# A helical minibinder against a DUF6252 family protein

An aspartate lay on a strand of the target's binding face, a charged side chain in the company of isoleucine, leucine and threonine. The target was a DUF6252 family protein from Hymenobacter negativus, and the binder was a 91-residue miniprotein. All structures and binding changes described here were computational predictions, not observations.

Target sequence: MSHLRFRFLRVAAAVLTLASLAACSSKKDDPQAPTGMSWTADGTASTDSSPQIVASSTNIDIIGSTGTAPNNATIHVGAPAQVGTYPITSTGAATADYIQRGGTATISYLASTGTVSISTLTANRVTGSFSFTAYNYSGGVSSPLVKTITNGRFDVAR

Starting binder: DWKEFLYDFYKDIFSPDAPFGGVAKEALGFVKDFLKNAKKAKDKKPFLRLLRSFVAHLYVEVNAKAGEEDDEEIQEQKKNYEEALKLLDAA

A model of the two together, with the target as the first chain:
């Protein structure tokens, strides 16, 4: 049961007086508090509370964004539609990319290394984590632009 | 190598020089050509998964733009991406 705080490894249940606060969000079988998508891009944390999901029997793709036009960013992770950990490599099954927009400029970064993990996959919920390093080579192969994504997480109702 | 081919396709679509809306028509044609040429190929399933993932991202971008602009061309592009996803799911 993901909205119950089973994992309080250091501070025991004394902090669980917060469980009474969690009851006020139980109307919809409360998902964990950080529903949506979050990530850190080059040290700057971002969140999207309503990421988009495109799913089939074989693929799960989750797309989040932050900011507003014309200065927004979009992040995408894709993986097989199965619980597991998938590498982003030439032989791996996962993909990821990051698109940064500023005014009229668009800079896309395609991941060449990293990992996408799906931890929960049910008819109603997809959860997992990701991290990757992505590159843009439009300015030349000797000096690519780099985007480093860490602490990626998603928890999406479907 | 099909994966490298798809990676080059993706880079062309999201390059700074490619117009986002114009790419939607090229993506459906590319998907159809890929599926036609891949009928004879062994071990095509991993590449279909990667292509579907790229097309899914493009669909989300086009769908967002279609919600911002009520333009007939953008609405047609949204339909083209929906058709591309259907073709990939059926393959």
């Amino acid at each position: 049961m993901s909205h119950l705080r089973f994992r309080f490894l250091r501070v025991a249940a004394a902090v669980l007086t917060l469980a009474s606060l969690a009851a006020c969000s139980s109307k919809k079988d409360d998902p964990q508090a950080p529903t949506g998508m979050s990530w850190t891009a080059d040290g700057t944390a971002s969140t999207d509370s309503s990421p988009q999901i495109v799913a089939s029997s074989t693929n799960i793709d989750i797309i989040g964004s932050t900011g507003t036009a014309p200065n927004n960013a979009t992040i995408h992770v894709g993986a097989p539609a199965q619980v597991g950990t998938y590498p982003i490599t030439s032989t791996g099954a996962a993909t990821a990319d990051y698109i940064q927009r500023g005014g009229t400029a668009t800079i896309s970064y395609l991941a060449s290394t990293g990992t996408v993990s799906i931890s929960t996959l049910t008819a109603n919920r997809v959860t997992g984590s990701f991290s990757f390093t992505a590159y843009n080579y439009s300015g030349g192969v000797s000096s690519p632009l780099v985007k480093t994504i860490t602490n990626g997480r998603f928890d999406v109702a479907r | 190598d099909w994966k490298e081919f798809l990676y080059d396709f993706y880079k062309d679509i999201f390059s700074p020089d490619a117009p986002f809306g114009g790419v939607a028509k090229e993506a459906l044609g590319f998907v159809k050509d890929f599926l036609k040429n891949a009928k004879k190929a062994k071990d095509k399933k991993p590449f279909l998964r990667l292509l579907r993932s790229f097309v899914a991202h493009l669909y989300v971008e086009v769908n967002a733009k279609a919600g911002e602009e009520d333009d007939e061309e953008i609405q047609e592009q949204k339909k083209n991406y929906e058709e591309a996803l259907k073709l990939l799911d059926a393959a």

That aspartate, target D97, initially formed hydrogen bonds with Y10 on binder helix 1 and H57 on binder helix 3. A script chose the substitutions, and each variant was compared with the parent sequence, meaning the best design at that point.

## Helix 3 and the flanking contacts

E61P+L85E was computed to be strongly unfavorable. Binder E61 had formed a salt bridge with target R101, while L85 on helix 4 had grazed target V54. The variant could not be placed reliably. Proline probably disturbed helix 3 as well as removing the charge, though the new glutamate may have contributed.

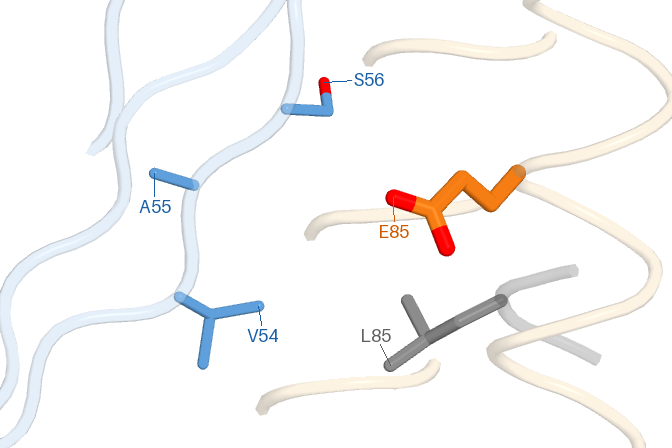
L85E, with the variant laid onto the parent's pose, showing the old side chain in gray, the new one in orange and target V54, A55 and S56 in blue. Each close-up shows one of several predicted models, with close polar atoms joined by dashes; the discussion ignores those that don't recur across predictions.

K3E+Y7W, both on helix 1, was expected to reduce affinity. Binder K3 had hydrogen-bonded to the backbone of target T89 and rested against S90, whereas glutamate found no lasting partner. Tryptophan kept the tyrosine's contact with target L110. The binder also shifted, separating its S53 from target D61 and its H57 from target I63.

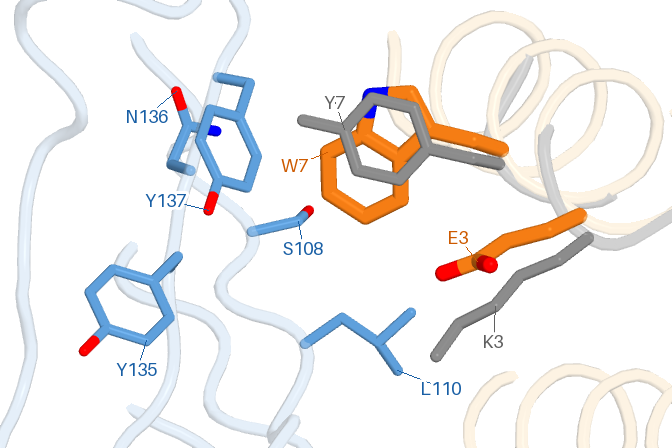
K3E+Y7W near target L110, Y135 and Y137, with the parent laid onto the new pose.

With F14Y+R52T, the modelled interface deteriorated sharply. Binder loop residue F14 had lain against target I99, and R52 on helix 3 against target N59. No dependable pose emerged. A hydroxyl beside a hydrophobic contact, or a short, branched threonine within a helix, could each have been responsible.

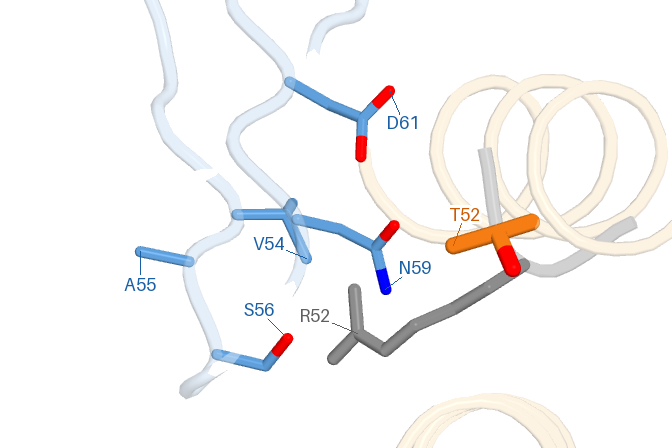
R52T beside target V54, N59 and D61.

F14N+V60D was also expected to reduce affinity greatly. Binder F14 had covered target I99, and binder V60 had fitted against target Q52 and I63. The variant's placement was uncertain, but putting polar groups against these isoleucines plausibly sacrificed hydrophobic packing.

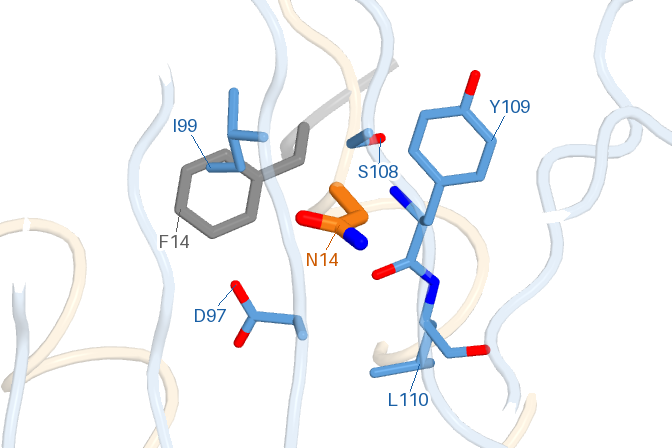
F14N near target D97, I99 and S108, with the variant laid onto the parent's pose.

K3R+R52Y improved the modelled interface and became the parent sequence. The tyrosine lay across target N59 and D61, where arginine had reached only N59, while binder R3 merely brushed target S90. In the shifted pose, binder R49 gained a salt bridge to target D61, a hydrogen bond to N59 and contact with G78. These gains apparently outweighed the lost hydrogen bonds from binder Y10 and S53, although neither substitution was tested alone.

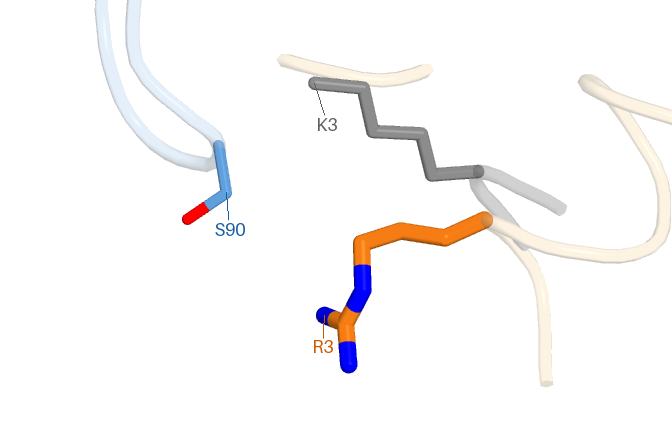
K3R beside target S90, with the parent laid onto the new pose.

## Helix 1 and the following loop

Y7E+A18V was expected to enhance affinity and was carried forward. Glutamate leaned on target L110 as tyrosine had, and binder loop position 18 made no sustained contact before or after. The pose moved and restored the hydrogen bond between binder Y10 and target D97, suggesting an indirect benefit.

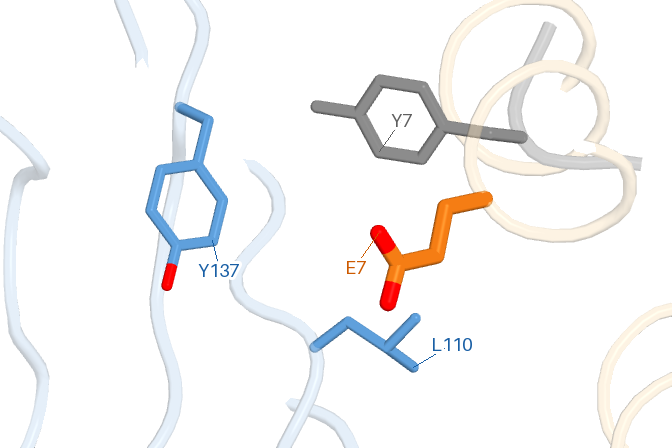
Y7E beside target L110 and Y137.

Y10F+K11F was computed to be highly unfavorable. Without its hydroxyl, binder position 10 lost the bond to target D97 and sat against I99, S108 and L110. The new F11 reached target S108, where lysine had had no steady partner. Helix 3 gained contacts with target H76 and D97, but the binder let go of target T106, T91 and G78.

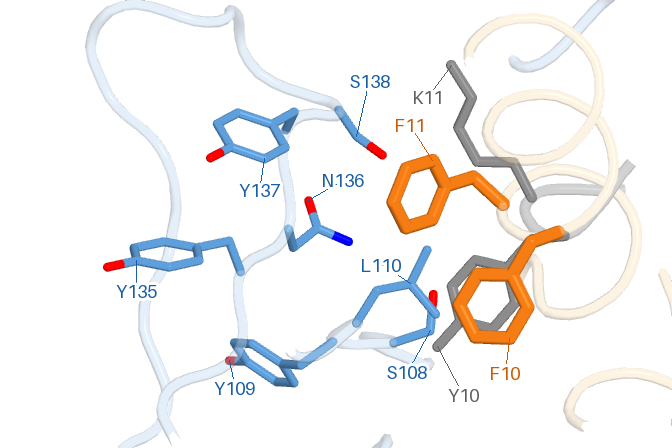
Y10F+K11F near target S108, L110 and N136, with the parent laid onto the new pose.

The modelled interface deteriorated severely with Y10F+K39R. The binder adopted a different pose, in which F10 kept none of the tyrosine's contacts with target D97, S108 and L110. Binder loop position 39 engaged the target in neither form, so the missing hydroxyl was the likelier cause.

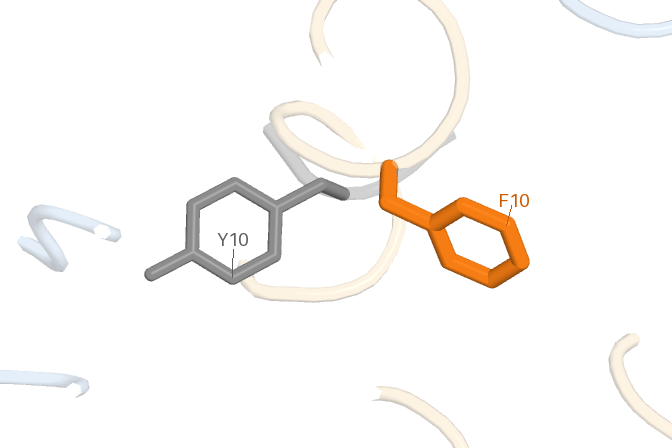
Y10F, with the parent laid onto the new pose and no target residue near enough to draw.

F20N+E61P was expected to reduce affinity substantially. Both binder positions had faced target R101, F20 with a glancing contact and E61 with a salt bridge, and the variant had no credible placement. This repeated the earlier E61P result without distinguishing helix disruption from loss of charge.

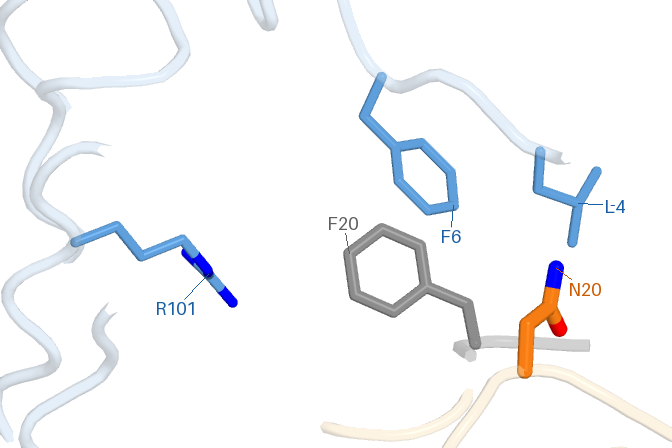
F20N with target L4, F6 and R101, the variant laid onto the parent's pose.

Y10F+P46A was computed to be very unfavorable. Binder F10 stayed against target D97 and L110 and reached I99, but could not donate the tyrosine's hydrogen bond. On helix 3, alanine gave up the proline's contact with target T91, and binder R49 lost its hydrogen bond to target T95. Either substitution could have mattered.

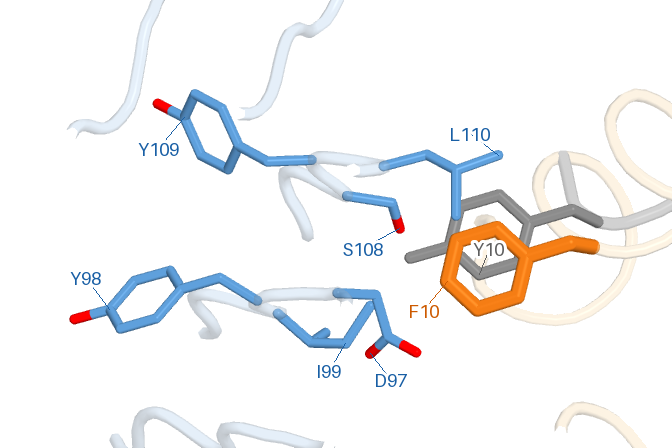
Y10F among target D97, I99 and L110.

K11F+G67A left predicted affinity essentially unchanged and was not kept. Unlike lysine, binder F11 rested on target N136 and Y137, while loop position 67 remained uninvolved. As the pose shifted, binder Y10 bonded to the backbone of target Y109, and the backbone of binder F14 to target S108. The contacts did not explain the lack of benefit.

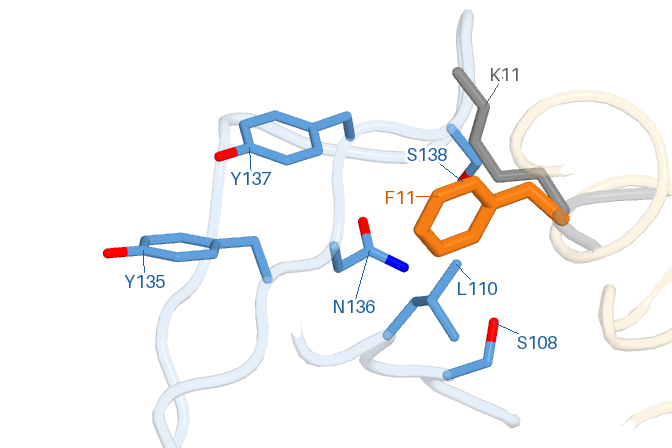
K11F near target N136 and Y137, with the parent laid onto the new pose.

K11F+F20M was computed to be favorable and became the parent sequence. Binder F11 met target N136, and the same hydrogen bonds to target Y109 and S108 appeared. Methionine settled against target A69 and R101, where phenylalanine had only skimmed R101. Comparison with the preceding variant pointed to F20M, perhaps because a flexible chain fitted this edge better than a rigid ring.

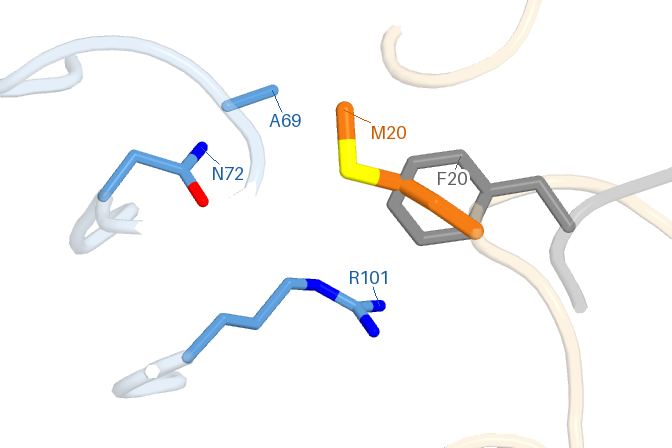
F20M beside target A69, N72 and R101, with the parent laid onto the new pose.

## Helices 1 and 3 across the target's strands

Y10F+A64N was computed to be about neutral, so the parent sequence stayed. Phenylalanine lost the hydrogen bonds to target D97 and Y109 but preserved the ring's packing there and on S108 and L110. Binder position 64, previously unengaged, gained a possibly compensating hydrogen bond to target Q52.

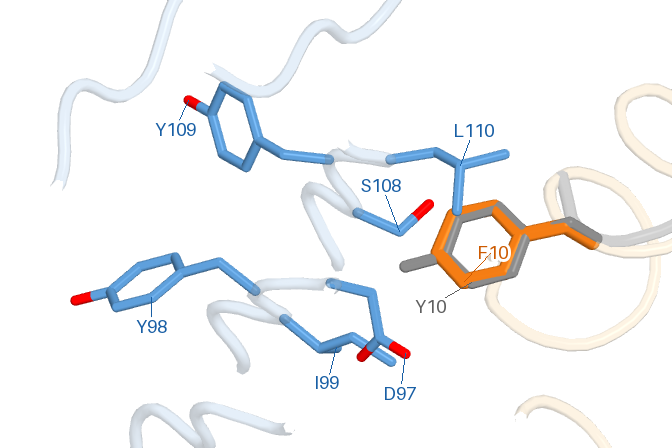
Y10F against target D97, S108, Y109 and L110.

With F11E+R49H, the modelled interface deteriorated greatly. Histidine kept a hydrogen bond to target N59 but lost the arginine's salt bridge to D61 and bond to T95, probably because it is shorter and usually uncharged. Glutamate left target N136 and only grazed Y137 and S138. Binder Y10 also withdrew from target S108 and Y109, while new contacts formed near the target's N-terminus.

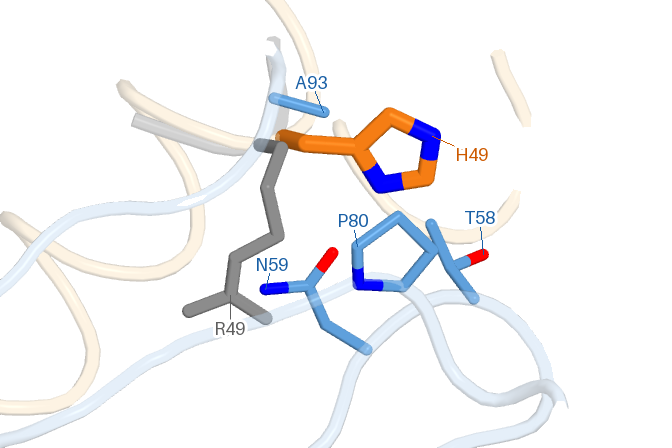
R49H near target T58, N59, P80 and A93, with the parent laid onto the new pose.

Y10F+D43N made little difference to expected affinity and was not retained. Binder loop position 43 had no lasting contact either way, and F10 again preserved the ring's packing on target D97, S108, Y109 and L110. No replacement hydrogen bond appeared, suggesting that the hydroxyl was dispensable in this parent sequence.

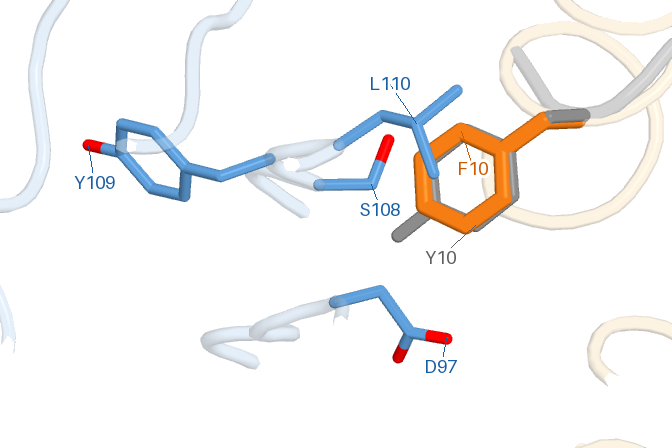
Y10F beside target D97, S108, Y109 and L110, with the parent laid onto the new pose.

E7F+L50Y was expected to reduce affinity markedly. Phenylalanine added target S108 to the existing L110 contact, and tyrosine extended from target T95 to L110. The pose shifted, and binder R3 and Y10 lost their hydrogen bonds to the backbones of target A111 and Y109. The added rings may have crowded target L110 and displaced helix 1.

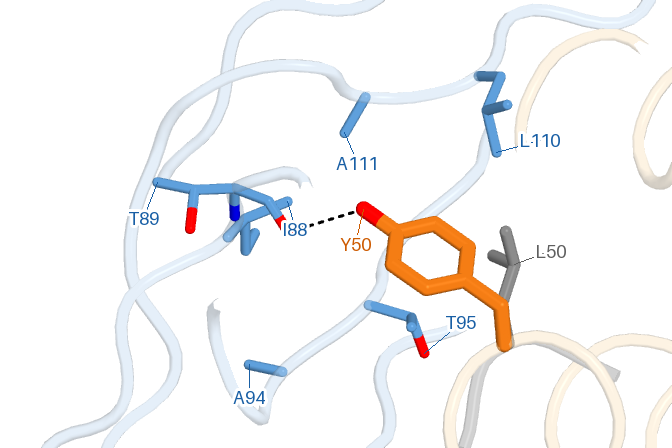
L50Y near target T95, L110 and A111, with the parent laid onto the new pose.

## Helix 3 and the helix 4 edge

F54Y+L85Y was computed to be strongly unfavorable. Binder position 54, on helix 3, lost its contact with target L110. Y85 made far more contact than leucine had, including hydrogen bonds to target V54, N59 and D61, but binder Y10 and F14 lost their bonds to target Y109 and S108. Gains at one edge seemed to come at the other's expense.

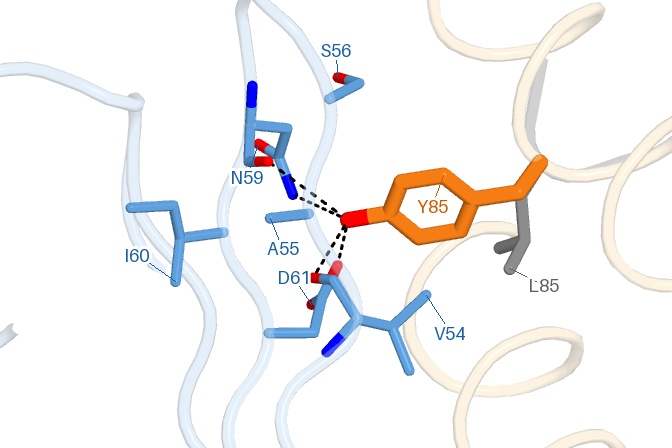
L85Y against target V54, N59 and D61, with the parent laid onto the new pose.

Y52A+L85V caused a large deterioration in the modelled interface. Alanine scarcely reached target N59, where tyrosine had covered both N59 and D61, and valine lost the leucine's faint contact with target V54. Binder helix 1 also lost its bonds to target A111 and Y109. The Y52 ring may therefore have helped hold the overall pose, though L85V could have contributed.

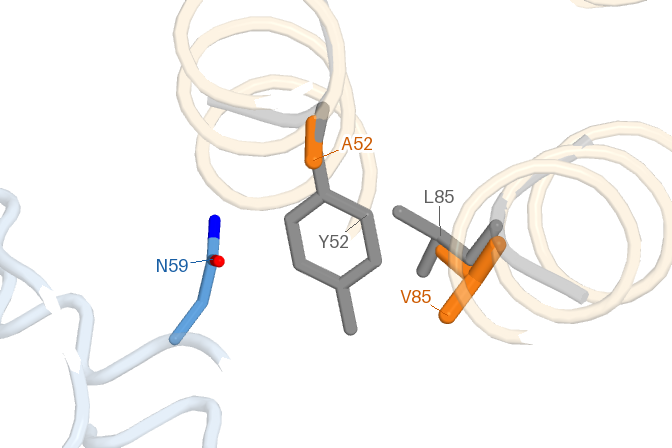
Y52A+L85V with target N59, the parent laid onto the new pose.

## The whole interface

The best design was the one produced by K11F+F20M, which carried K3R+Y7E+K11F+A18V+F20M+R52Y in all. Its interface was confidently modelled and was computed to be far more favorable than that of the starting binder.

Final binder: DWREFLEDFYFDIFSPDVPMGGVAKEALGFVKDFLKNAKKAKDKKPFLRLLYSFVAHLYVEVNAKAGEEDDEEIQEQKKNYEEALKLLDAA

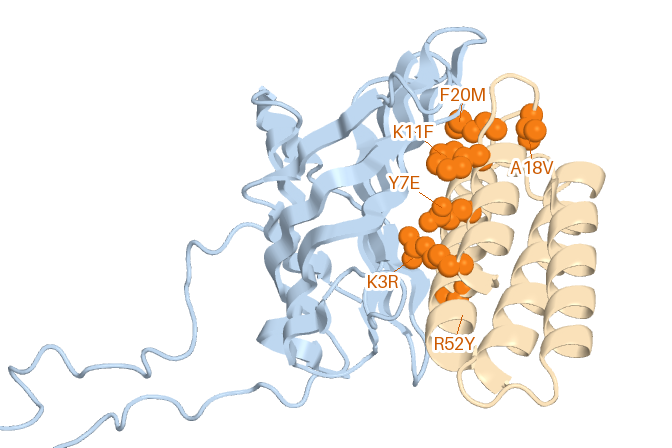
The final complex, with the target in pale blue, the binder in pale orange and side chains that differ from the start as orange spheres.

On binder helix 3, the predictions favored a long cation at 49 for target D61, N59 and T95, and an aromatic ring at 52 over target N59 and D61. The best design also kept hydrophobic V60 against target I63 and acidic E61 opposite target R101. Binder H57 bonded to target T74 and D97, and D89 on helix 4 to target S56, T58 and N59, but neither was varied.

On helix 1 and its loop, the predictions favored an aromatic ring at 10, phenylalanine at 14 against target I99, and methionine at 20 against target A69 and R101, alongside binder R3, E7 and F11. Tyrosine was the safer choice at 10, since phenylalanine was tolerated only once F11 and M20 were both present.

The predictions argued against proline at binder position 61, more polar residues at 14 and 60, shorter side chains at 49 and 52, and extra bulk around target L110. Because substitutions came in pairs, these preferences were inferences. Added contacts did not help when the binder also lost its hold on the target strand running from S108 to A111.